Substitutions in a minibinder against a gammaproteobacterial DUF1330 protein

The starting design was an 81-residue helical minibinder that lay across a DUF1330 domain-containing protein from Gammaproteobacteria. All structures were computed, and every change in binding is a prediction rather than a measurement.

Target: MSKAYVLANVRVKDPARYKSSYQDHVGALVQKYHGTFLVRGGTKTDMENSFPYDRLIVIEFPSRQHAEDWYNDHDYQQLVTNAAPFIERTLVIIDGFTG

Starting design: DSKKDAISDKTIKSNLEYIKQKLKEFQSGKKLSKEARKSLIKNLKQRAKYKRRKLKKQKNKKLAKAYIKALKKFAKFLKKQ

Predicted structure:
């Protein structure tokens, strides 16, 4: 199976509430589904135009199914609901390149 | 594969009940700032749209439609708040 990637672009409107409602808990859920953070809000330089928001996250999963199971996980969906007031984001699941 | 995209009935039921619980909290007086409320509304609508796109792959379409309806009902209530 080819790997899959989650790309999320996030604006954090309330850093403290985002941390307590989402950031402190999401790592364990990514790990549960064998995901690996490849980018987690690192400094970016906009070489040509910008994403809508400043924070980027890239997570690698062993397959598309792992990424989808993670996203639909009950505990993860609660984090999404609880954090939604305090962020703006887009999130996509992308199949990895296989040559 | 397309069969693996389907969410189990147990998961949908659990997510549905959580959304119903959250709506009850706001109906009982929980408030958010205007900006926080707008962000939550947008999120609920996006999740409803995603679920509708996946609806044809769900075995229990009635349950999946109930979940979509709950997300949209919550968003609608927040717009009126």
């Amino acid at each position: 199976m080819s790997k899959a990637y989650v790309l999320a672009n996030v604006r954090v409107k309330d850093p403290a509430r985002y941390k307590s409602s989402y950031q402190d808990h999401v790592g364990a859920l990514v790990q549960k589904y064998h995901g690996t953070f490849l980018v987690r809000g690192g400094t970016k330089t906009d070489m040509e135009n910008s994403f809508p928001y400043d924070r980027l996250i890239v997570i690698e999963f062993p397959s598309r199914q792992h990424a989808e199971d993670w996203y639909n996980d009950h505990d993860y969906q609660q984090l999404v609901t609880n954090a939604a007031p305090f962020i703006e984001r887009t999130l996509v699941i992308i199949d990895g390149f296989t040559g | 594969d397309s069969k693996k995209d389907a969410i189990s009935d147990k998961t949908i039921k659990s997510n549905l009940e959580y959304i119903k619980q959250k709506l009850k909290e706001f109906q009982s007086g929980k408030k958010l700032s205007k900006e926080a409320r707008k962000s939550l509304i947008k999120n609920l609508k996006q999740r409803a749209k995603y679920k509708r796109r996946k609806l044809k792959k769900q075995k229990n379409k009635k349950l999946a439609k109930a979940y979509i309806k709950a997300l949209k009902k919550f968003a609608k209530f927040l717009k009126k708040q």

In helix 1 of the binder, S14 and N15 met target H74, and Y18 rested on target Q78 and T81. Binder L32, A36, S39 and L40 surrounded target P85. Along helix 2, S39 hydrogen-bonded to target K13 and E88, K42 paired with target E88, and R47 hydrogen-bonded to target Q77 and T81. Each design was made from the running best and compared with it.

In design 1, predicted binding improved after S14A. Alanine lay against target H74 as serine had, so its greater helix propensity may explain the gain. Elsewhere, binder R47 added contacts with target Q77 and T81, and binder D5 no longer sat near the like-charged target E68. This became the running best.

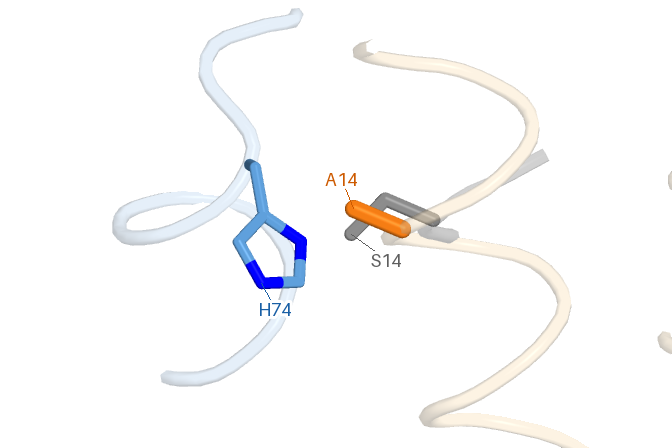
S14A beside target H74, with the old side chain gray, the new one orange and target residues blue. Dashes in these pictures mark polar contacts in a single prediction; the discussion ignores those that don't recur across predictions.

In design 2, D5Y, I12V and Y18F rendered the binder less potent in the prediction. Y5 reached target R64 and E68, while position 12 stayed off the interface. F18 added packing on target H74 but, lacking a hydroxyl, lost the hydrogen bond to target N82. No single cause could be assigned, and the set was dropped.

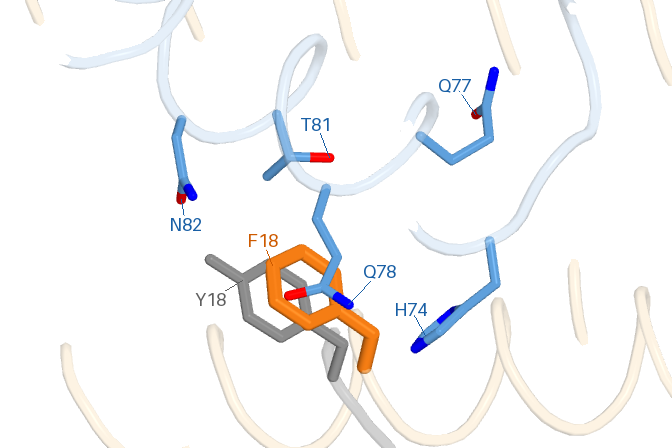
Y18F with target H74, Q78, T81 and N82.

All told, design 3, the I7V, R47K and Y67E variant, was predicted to bind far more weakly and was discarded. V7 still touched target N72, and E67 lost a marginal contact with target Q77. K47 kept arginine's hydrogen bonds but not its packing on target T81. Arginine's flat guanidinium may fit better here, though these modest differences hardly explained so large a loss.

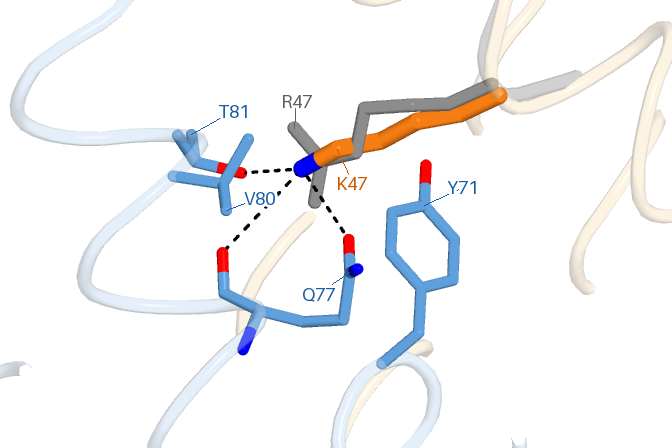
R47K with target Y71, Q77, V80 and T81.

When it came to Y18F, E35D and A36E in design 4, predicted binding got better. F18 again gave up the hydrogen bond to target N82, which binder K22 now supplied. D35 retained the salt bridge to target K13. E36 kept alanine's contact with target P85, extended to target F86 and formed a salt bridge with target R17, despite the nearby target D14. That new pairing plausibly helped, and all three substitutions entered the running best.

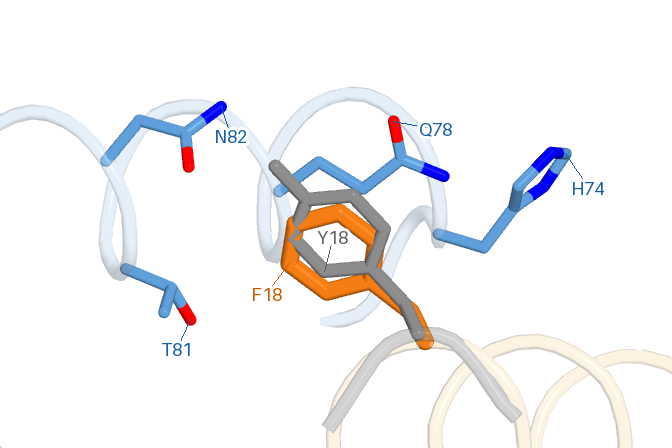
Y18F with target H74, Q78, T81 and N82.

In design 5, predicted binding fell sharply after S39D, R47L and K54H. D39 paired with target K13 but put a negative charge beside target E88, which lost its salt bridge to binder K42. L47 touched target Y71 in place of hydrogen-bonding to Q77 and T81, and H54 lost lysine's salt bridge to target E68. Any of these could have contributed, and none was kept.

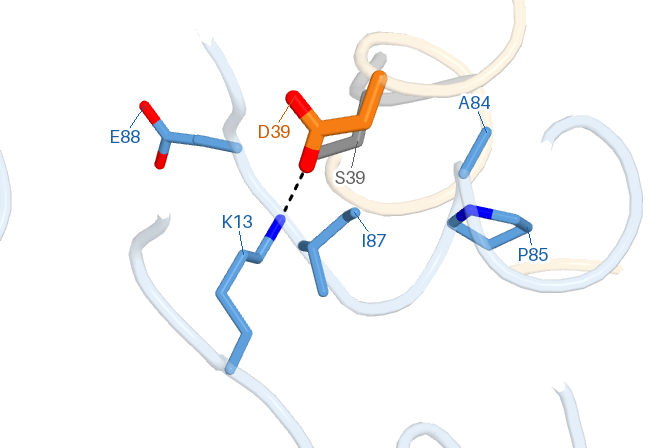
S39D with target K13, P85 and E88.

In design 6, L32W rendered the binder much less potent in the prediction. Leucine, in the loop before helix 2, had packed on target P85, and tryptophan reached both P85 and F86. The contacts did not explain the loss, though the bulky indole may have fitted this loop poorly. Leucine was retained.

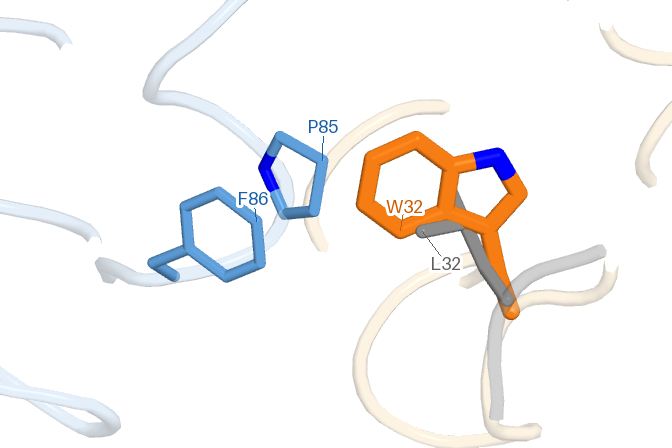
L32W with target P85 and F86.

Overall, design 7, the S2N, F18L and I19T variant, was predicted to bind more strongly. L18 packed on target H74, whereas phenylalanine had lain on Q78 and T81. Neither N2 nor T19 held a steady contact. Binder N15 gained a hydrogen bond to the backbone of target N72, and binder L40 reached target A84, suggesting that the helices had settled differently. This became the running best.

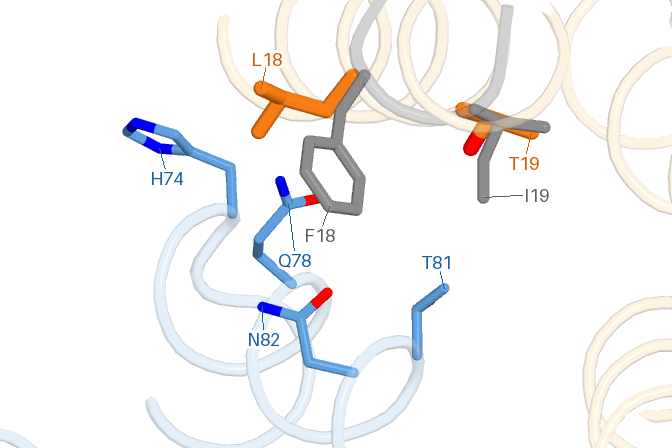
F18L and I19T with target H74, Q78, T81 and N82.

As for I12V in design 8, predicted binding stayed about where it was. Neither side chain steadily touched the target, so removing a methyl group presumably mattered little. The running best kept isoleucine.

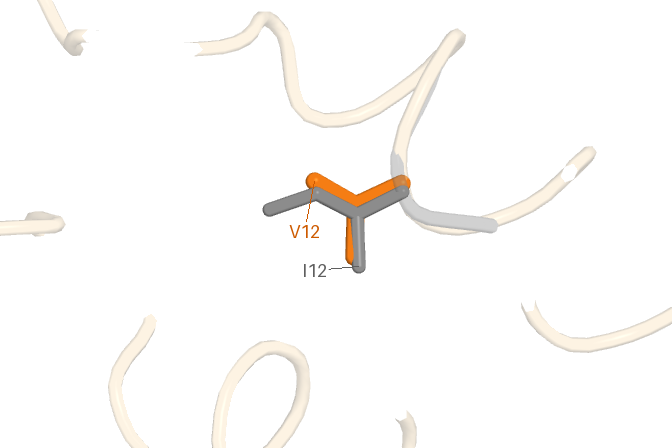
I12V, with no target residue close enough to be drawn.

In design 9, predicted binding was greatly reduced after E36K. Lysine still packed on target P85 and F86 but exchanged the salt bridge to target R17 for one to target D14. Because this was the only substitution, it suggested that the site favors an acid, perhaps because the basic target R17 and K13 outweigh D14. Glutamate was retained.

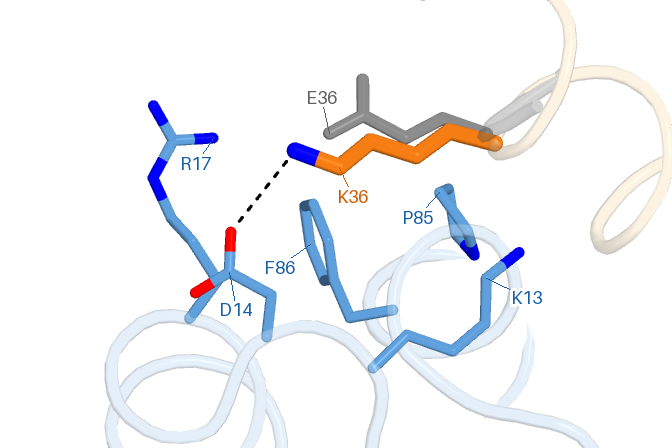
E36K with target K13, D14, R17, P85 and F86.

In design 10, D9T, L18F and N43A rendered the binder less potent in the prediction. Position 9 remained off the interface, and the shorter A43 only grazed target A84, on which asparagine had packed. F18 returned from target H74 to Q78 and T81, and binder N15 lost its bond to the backbone of target N72. This was consistent with a preference for L18 without isolating it, and the set was dropped.

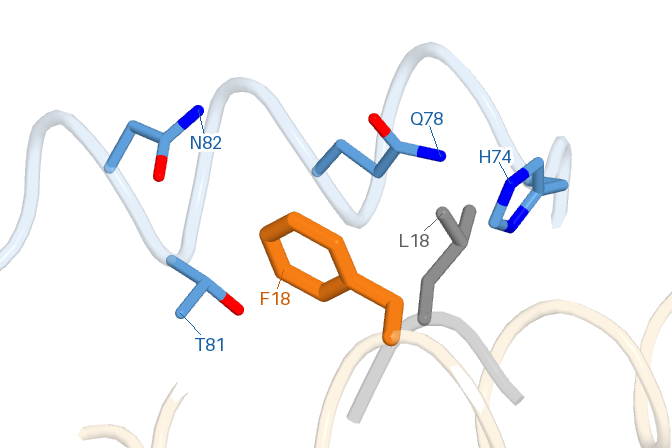
L18F with target H74, Q78, T81 and N82.

Taken together, D5Y, Q46N and R47Q gave design 11 weaker predicted binding. Y5 packed on target R64, Q65 and E68, while position 46 made no steady contact before or after. Q47 hydrogen-bonded to target Y71 and Q77 but lost arginine's hold on V80 and T81, possibly for lack of reach. The running best was unchanged.

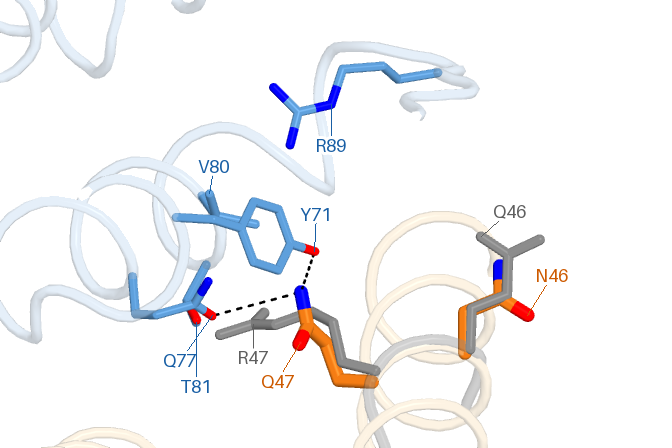
R47Q and Q46N with target Y71, Q77, V80 and T81.

With R47H, K54T and Y67L in design 12, predicted binding got much worse. H47 made only a glancing contact with target Q77, T54 lost the salt bridge to target E68, and L67 had no steady partner. Shortening both long basic side chains probably loosened helix 2 from the target, and the design was discarded.

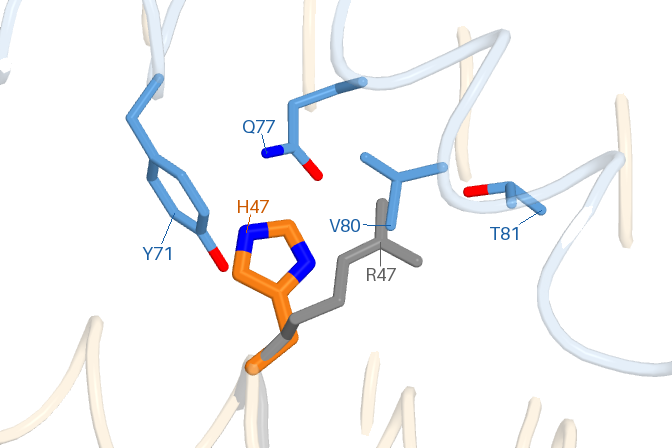
R47H with target Y71, Q77, V80 and T81.

In design 13, predicted binding was essentially unchanged after N60D. This binder loop position had no steady target contact in either form, which may explain why the added charge was tolerated. It was not carried forward.

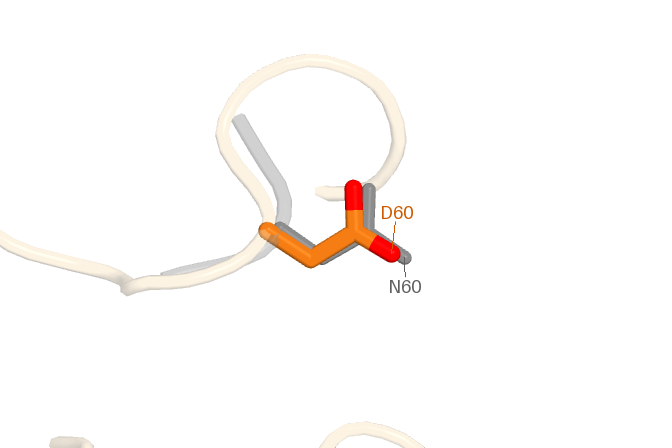
N60D, with no target residue close enough to be drawn.

In design 14, S39N, L40I and Q46V rendered the binder far less potent in the prediction. The binder could not be placed reliably, so its new contacts were unknown. S39 had bridged target K13 and E88, L40 had covered target A84 and P85, and Q46 had lacked a steady partner. A larger residue at 39 or β-branching in helix 2 may have spoiled the fit. None was kept.

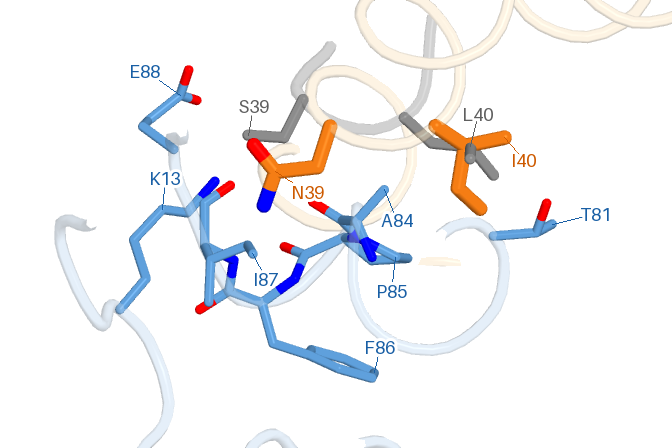
S39N and L40I, laid onto the earlier design's pose, with target K13, A84, P85 and E88.

All told, design 15, the L18I, K42R and R47V variant, was predicted to bind far more weakly, with no dependable binding pose. The substitutions altered the residues that had engaged target H74, E88 and Q77, respectively. Valine cannot make arginine's side-chain hydrogen bonds, which made R47V a likely but unproven contributor. The running best stood.

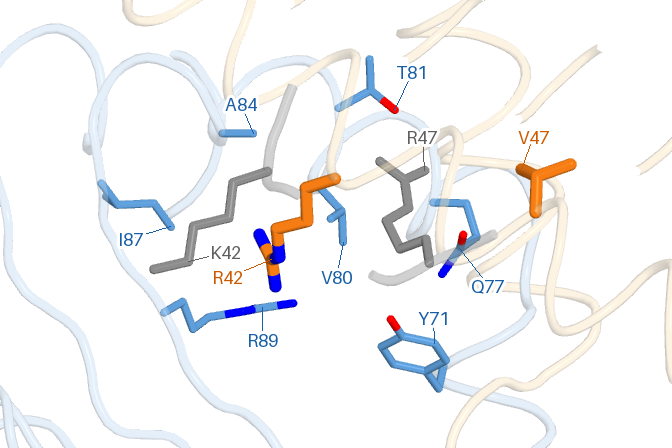
R47V and K42R, laid onto the earlier design's pose, with target Q77, V80, T81 and A84.

When it came to A14P, L40I and K51E in design 16, predicted binding got much worse, and the pose was uncertain. Proline could have distorted helix 1 beside target H74. Isoleucine changed the shape offered to target A84 and P85, and glutamate reversed the charge of a lysine that had hydrogen-bonded to target N72. Their effects could not be separated, and the set was dropped.

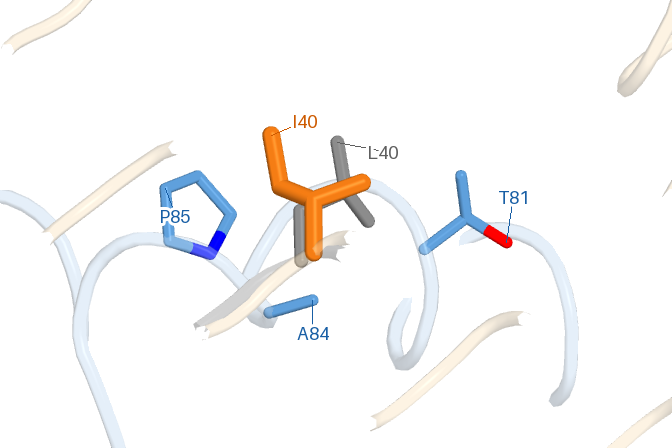
L40I with target T81, A84 and P85.

Design 7 was the best overall, differing from the start by S2N, S14A, Y18L, I19T, E35D and A36E. Its predicted binding was far better than that of the start, and its interface was modelled with confidence.

Final design: DNKKDAISDKTIKANLELTKQKLKEFQSGKKLSKDERKSLIKNLKQRAKYKRRKLKKQKNKKLAKAYIKALKKFAKFLKKQ

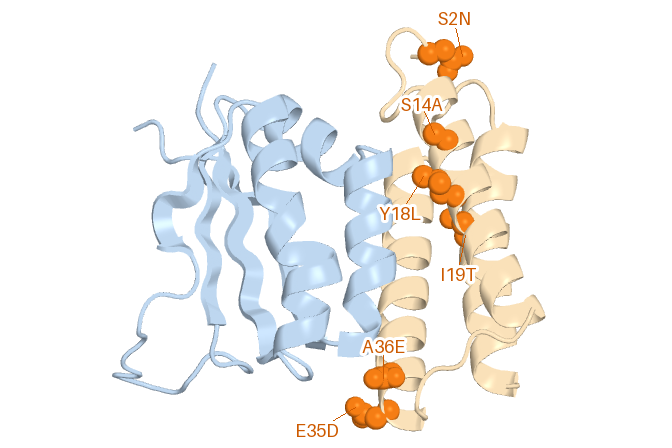
The final complex, with the target pale blue, the binder pale orange and side chains that differ from the start as orange spheres.

For this target, the predictions favored a binder with compact nonpolar side chains, A14 and L18, against target H74, and with L32 and L40 around target P85. They favored acids at binder positions 35 and 36, facing target K13 and R17. The best design also kept a small hydroxyl at 39 between target K13 and E88, and lysines at 22, 42, 51 and 54 for target N82, E88, N72 and E68. Arginine at 47 spanned target Q77, V80 and T81, and every design replacing it fared worse, although always with other substitutions present.

The predictions most directly disfavored tryptophan at binder position 32 and lysine at 36, since each was tested alone. Larger residues at 39, isoleucine at 40, loss of K54 and proline at 14 were suspect only from combined designs. Conservative substitutions away from the interface, at 12 and 60, made little predicted difference.